# Side-chain preferences of a minibinder against CheW

The target is the purine-binding chemotaxis protein CheW from Sphingomonas.

Target sequence: MSGETEVVVFGIDDTLFALPVTVVREILDRRPVFRVPSAPDWLVGLIDLRGQSVALIDLRSFSSSKATEIGPDARILIVETGKDGSDVNDPCLGLLVDQVLDVTRLMREDVENVPAIVPQHGPWRLSGVLRRDEQFVGLLDMKAISALADDALYACEAVAA

Starting minibinder: SRKMTKEQRERAENKMYFMMIQAFLALYKEHGGKDEEHLDELEEIFDDIMEDYEKAIEEYENQ

Backbone model:
Amino acid sequence: MSGETEVVVFGIDDTLFALPVTVVREILDRRPVFRVPSAPDWLVGLIDLRGQSVALIDLRSFSSSKATEIGPDARILIVETGKDGSDVNDPCLGLLVDQVLDVTRLMREDVENVPAIVPQHGPWRLSGVLRRDEQFVGLLDMKAISALADDALYACEAVAA
Amino acid sequence: SRKMTKEQRERAENKMYFMMIQAFLALYKEHGGKDEEHLDELEEIFDDIMEDYEKAIEEYENQ
Repeated sequence: MSGETEVVVFGIDDTLFALPVTVVREILDRRPVFRVPSAPDWLVGLIDLRGQSVALIDLRSFSSSKATEIGPDARILIVETGKDGSDVNDPCLGLLVDQVLDVTRLMREDVENVPAIVPQHGPWRLSGVLRRDEQFVGLLDMKAISALADDALYACEAVAA
Repeated sequence: SRKMTKEQRERAENKMYFMMIQAFLALYKEHGGKDEEHLDELEEIFDDIMEDYEKAIEEYENQ
């Protein structure tokens, strides 16, 4: 209907990213993590969310920096993966980020295209770029995030078997 | 010599792509968002990142 939407802006290192508010179920502080034995380094483990086990992916693990400690501004974004549509029982995924800045309104015409030479592979696929003050924010493609959710579920099931 | 597993290669590629995204956004900020005039510079940065990635793979497989 409208060419307008809201996005959650978050940081990893010095880089800003955004996801549509419609796919961010909630934003949490740190919580206890149940480790998954032999998990890949990007899978922190499982967290308990109101009785539901949710895989927690460390988005910081894809950075070139070697940050092992979680800073005081770190947050967990609970995102809906959308595999079963918008059903309230849709699976979700936790994303550990360095900080969450705000929720901002975005008009479709304010989104710049990503130049063709920028690779569009892996979890860092961008659907666009938006300007926020003196900063540029990468709009993450939800298809890339959904692929991470599939990989996290597979990793958890392989260990549990 | 040894070969990277599929999972190891995917991890290395994802880190490479993150570096490219960071470089893109940093260059965009530096030039105020007019990236068409600076695509050659970005391409050179990407070539350097790719070269470092390829060297890392080669070093791993020569152990």

None of these binders has been made or assayed, so all structures and effects on binding are predictions.

## The edges of the site and its flanking contacts

Step 1 makes R11A in helix 1 of the starting design, where arginine only grazes target D41 and W42. The variant ranks level with the template, meaning the best design so far, which is replaced only when a variant ranks higher. Alanine makes no lasting contact, suggesting that the arginine contributes little here.

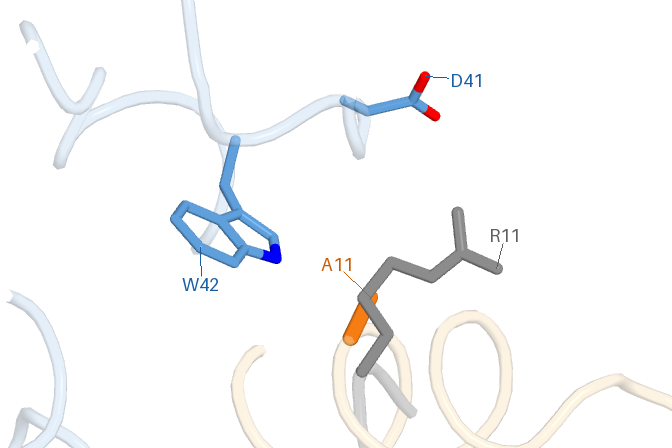
R11A beside target D41 and W42, with the old side chain gray, the new one orange and target residues blue. These views use one predicted model apiece and draw its polar contacts as dashes; only those that persist from model to model count as bonds in the text.

Step 2 combines L25M and F46Y. Binder L25, in helix 1, rests on target strand residues F136 and G138, while F46, in helix 2, lies against target loop residues I117, V118 and P119. The pair is computed to be unfavorable. Methionine meets target T15, V137 and G138 but leaves F136; tyrosine keeps the loop contacts, although binder L39 and L42 lose I117. Either the flexible methionine or the added hydroxyl could disturb the packing.

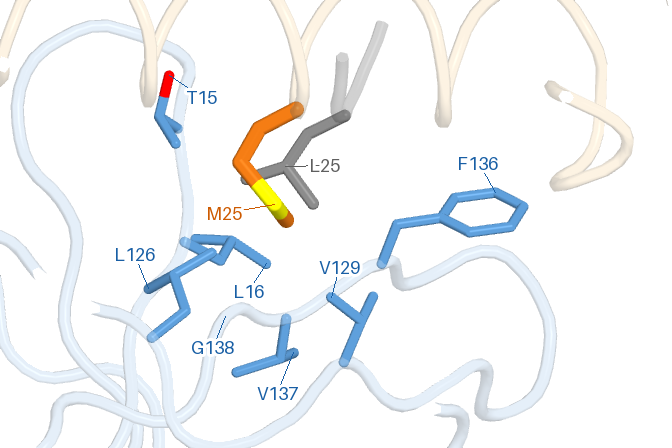
L25M among target T15, F136, V137 and G138.

In step 3, Y17M replaces a helix 1 tyrosine that lies against target P119 and H121. Predicted binding is essentially unchanged, and tyrosine stays. Methionine reaches the same partners, so an aromatic ring appears unnecessary.

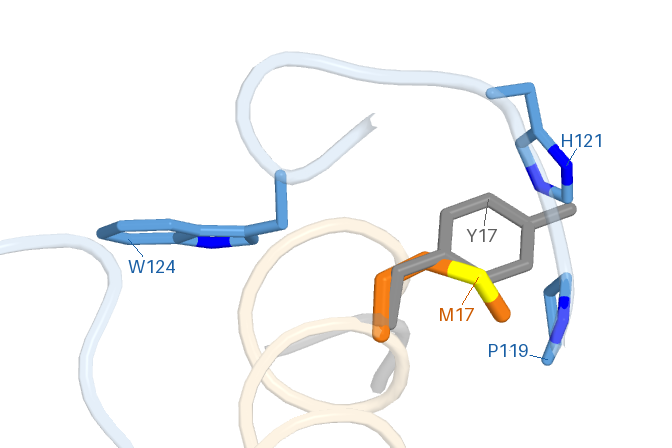
Y17M near target P119, H121 and W124.

Step 4 introduces E43V in helix 2, where glutamate brushes target I117. The substitution is computed to be neutral and is not kept. Valine is similarly marginal, probably too far out for its nonpolar surface to be buried.

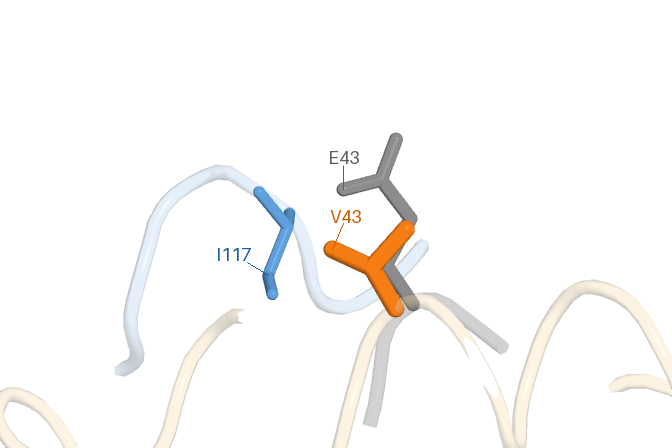
E43V beside target I117.

## The hydrophobic pocket and the neighboring loop

Step 5 pairs F18L with M20Y in helix 1. Binder F18 occupies a pocket formed by target I12, F17, F62, S63 and W124, and M20 touches target P119. This variant ranks lower. Tyrosine retains P119, but leucine reaches only W124, and binder I21 loses target F17. An underfilled pocket is the likely cause, although M20Y may contribute.

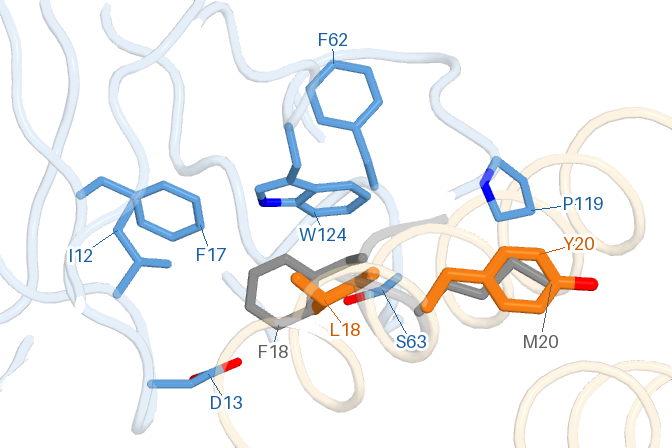
F18L and M20Y with target I12, F17, F62, P119 and W124.

Step 6 changes the same pocket-filling phenylalanine alone, through F18K. The variant is predicted to bind far worse. Lysine touches target W124 and forms a salt bridge with D13, but gives up I12, F17, F62 and S63. An ion pair apparently cannot repay the loss of an aromatic ring from this largely nonpolar site.

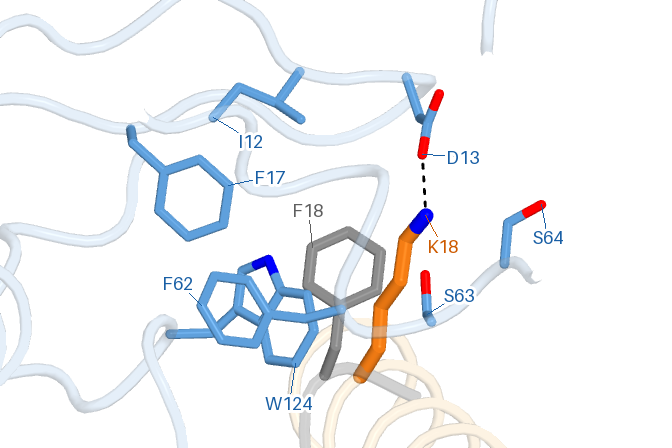
F18K among target I12, D13, F17, F62 and W124.

Step 7 makes Y17D and M50R. The tyrosine lies on target P119 and H121, whereas M50, in helix 2, has no persistent target contact. The pair ranks higher, and both substitutions enter the template. Aspartate keeps P119 and hydrogen bonds to H121, while arginine also stays off the target. The hydrogen bond is a possible explanation, but neither substitution is examined alone, so the gain cannot be assigned.

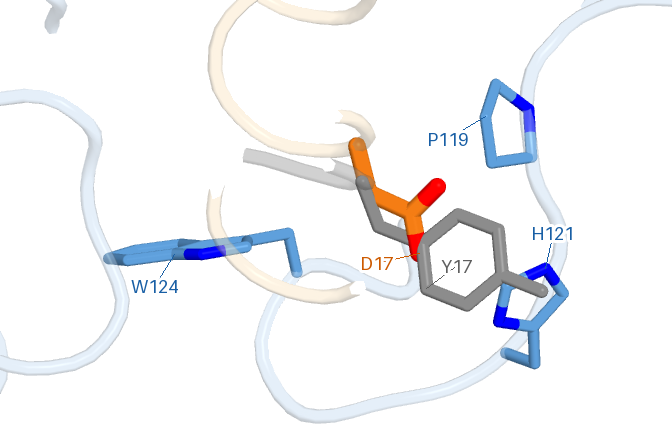
Y17D near target P119, H121 and W124.

In step 8, F18I accompanies F46D. In the new template, binder F18 contacts target I12, T15, F17, S63, S64 and W124, and F46 covers target I117, V118 and P119. The combination is computed to be strongly unfavorable. No reliable bound arrangement emerges, so new contacts cannot be described. Shrinking the pocket residue while placing a charge against a nonpolar loop plausibly weakens the hold of both helices.

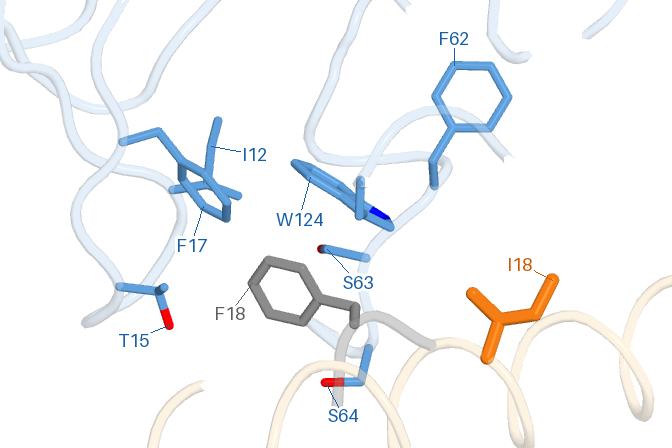
F18I, laid onto the earlier design's pose, with target I12, F17, F62 and W124.

Step 9 applies D17Q to the aspartate that touches target P119 and bonds to H121. The ranking hardly moves, and aspartate remains. Glutamine keeps P119 without the hydrogen bond, which argues against that bond as the source of the gain in step 7.

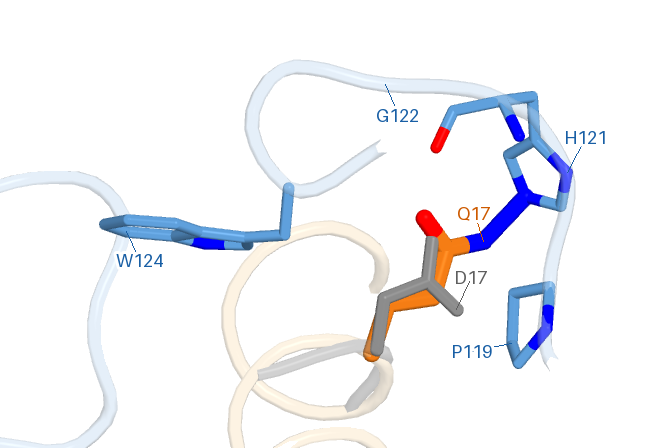
D17Q beside target P119, H121, G122 and W124.

## Helix 1 along the strands and pocket

Step 10 makes F24L, where the binder's ring sits against target P115, V118 and V129. The variant is predicted to bind better and becomes the template. Leucine keeps P115 and V118 but releases V129. Binder L25 gains target V137 and binder Y28 gains P115, while D17 loses its bond to target H121. The smaller side chain may let its neighbors settle closer to the target.

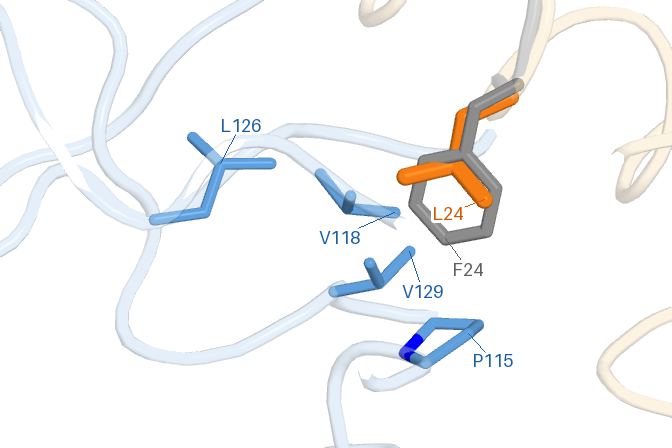
F24L among target P115, V118, L126 and V129.

Step 11 joins K15V, at a lysine touching target S63, with L25N, at a leucine now resting on target V129, F136 and V137. The result ranks far lower. Valine contacts S63 and S64. Asparagine keeps F136 and bonds to the backbone of target D14, but loses V129 and V137, and binder Q22 trades target T15 for D14. A polar amide probably suits this hydrophobic strand surface poorly, though a cost from valine is not excluded.

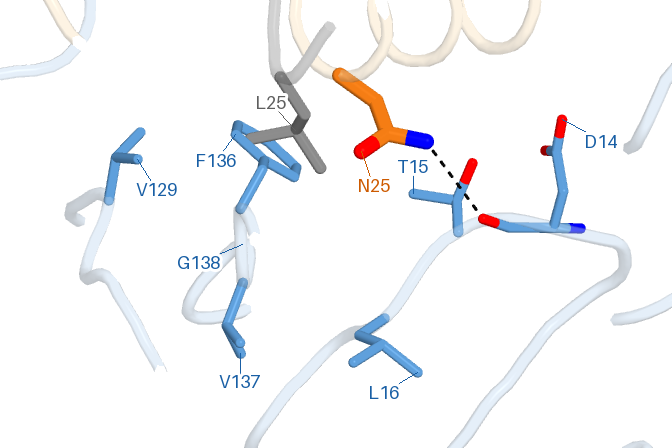
L25N with target D14, V129, F136 and V137.

In step 12, K15S and F18E alter the lysine beside target S63 and the ring enclosed by target I12, F17 and W124. Predicted binding is much worse. Serine preserves the S63 contact. Glutamate bonds to S63 and touches W124, but sits near the like charge of target D13. Repulsion and lost nonpolar packing are the likeliest causes, and binder Q22 also loses target T15.

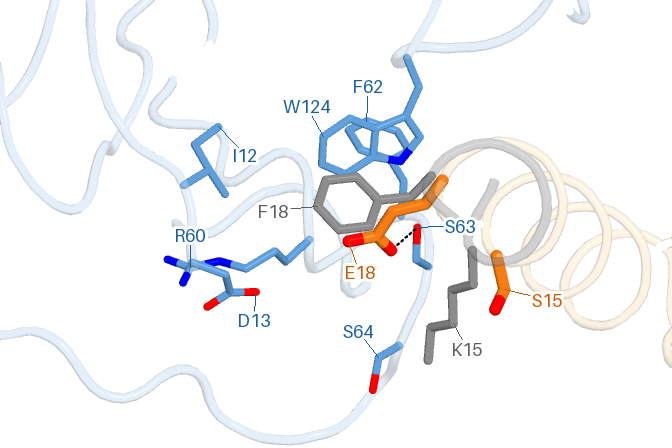
F18E and K15S near target I12, D13, S63 and W124.

Step 13 couples F18T, at the same pocket position, with I21W, where isoleucine touches target F17 and L126. Together they are computed to be highly unfavorable. The binder cannot be placed with confidence, leaving no contacts to explain the result. Threonine may be too small and polar for the pocket, and tryptophan too bulky beside it.

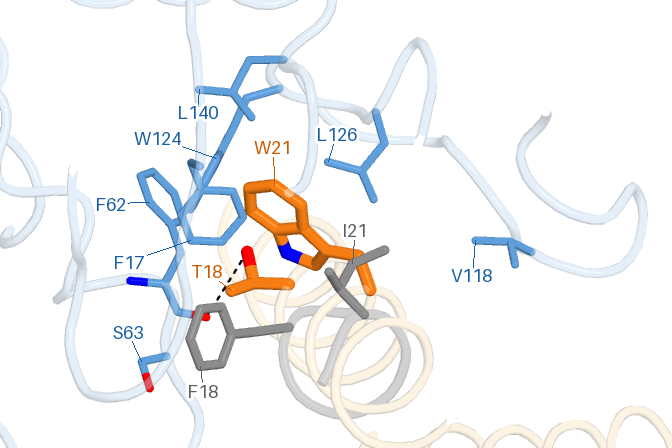
F18T and I21W with target F17, F62, W124 and L126.

Step 14 makes Q22N and L24I. Binder Q22 lies against target T15 and hydrogen bonds to it, while L24 touches target P115 and V118. The variant ranks far below the template. Asparagine keeps the bond but loses the packing; isoleucine keeps both partners, although binder L39 leaves P115. These modest changes do not readily explain so large a drop, but shorter reach or beta branching within the helix could contribute.

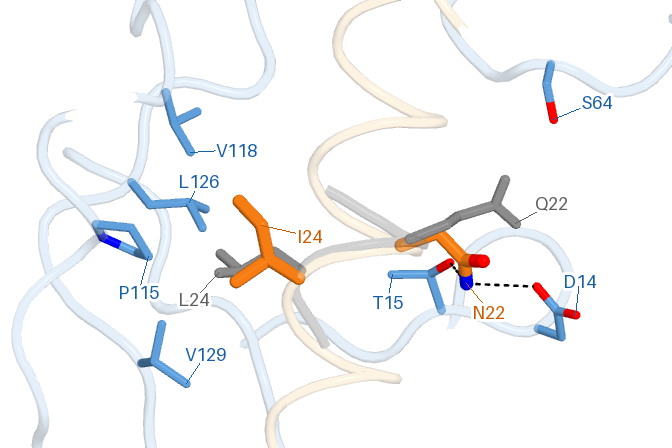
L24I and Q22N with target T15, P115, V118 and V129.

## The rim and the proline-containing loop

Step 15 trims a helix 1 lysine through K29A, at a position that skims target E134, Q135 and F136. Predicted binding stays about the same, and the template keeps lysine. Alanine still grazes E134 and F136, suggesting that the charge near E134 adds little.

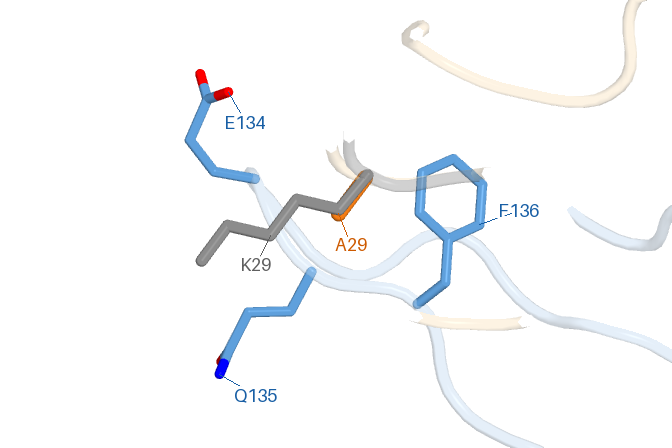
K29A beside target E134, Q135 and F136.

Step 16 combines K15A, next to target S63, with F46L, on target I117 and V118. The pair is computed to be neutral and is not carried forward. Alanine shifts to target S64, and leucine holds both loop contacts. Barring compensation between the two, position 15 needs no charge and position 46 needs no ring.

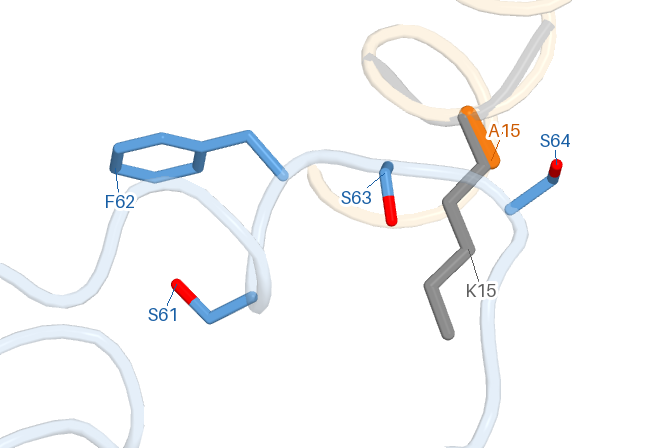
K15A near target S61, F62, S63 and S64.

In step 17, L24A shortens the leucine lying on target P115 and V118. This variant is predicted to bind much worse. Alanine scarcely reaches V118, and binder L39 also loses P115. Taken with step 10, this suggests an optimum in size: phenylalanine may crowd the site, whereas alanine leaves a gap.

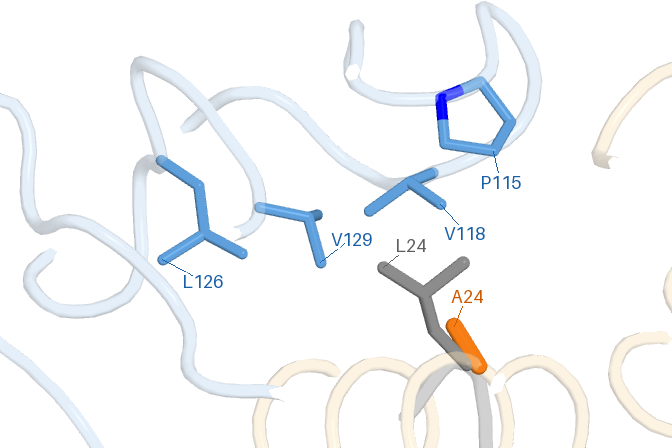
L24A among target P115, V118, L126 and V129.

## The interface as a whole

The best design is the template from step 10, which carries Y17D, F24L and M50R. It ranks far higher than the start, and its interface is modelled with confidence.

Final sequence: SRKMTKEQRERAENKMDFMMIQALLALYKEHGGKDEEHLDELEEIFDDIREDYEKAIEEYENQ

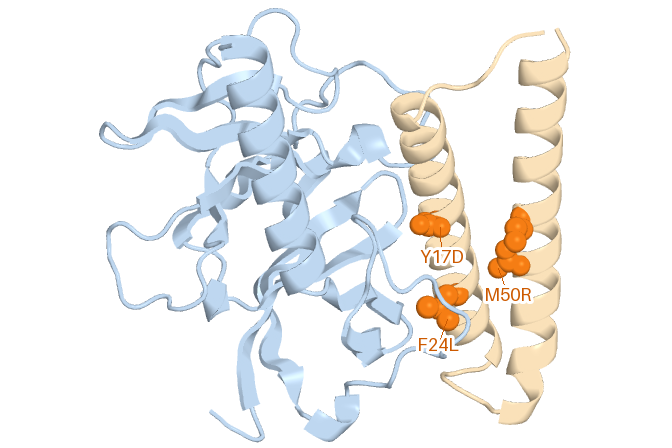
The final complex, with the target pale blue, the binder pale orange and side chains that differ from the start as orange spheres.

The predictions favor a hydrophobic face on helix 1, anchored by binder F18 among target I12, F17 and W124. Every variant lacking that phenylalanine ranks lower, although only lysine is examined alone. Leucine is the preferred residue tried at position 24, against target P115 and V118. Paired substitutions give less direct support for keeping I21 on target F17 and L126, Q22 on target T15, and L25 on target V129, F136 and V137. On helix 2, position 46 appears to suit phenylalanine or leucine against target I117 and V118.

Binder positions 11, 17, 29 and 43 tolerate the substitutions tried, and position 15 appears to accept alanine. The predictions argue against charged or smaller residues at 18 and truncation at 24 and, more tentatively, against added bulk at 21, beta branching at 24 and polar groups at 25 or 46.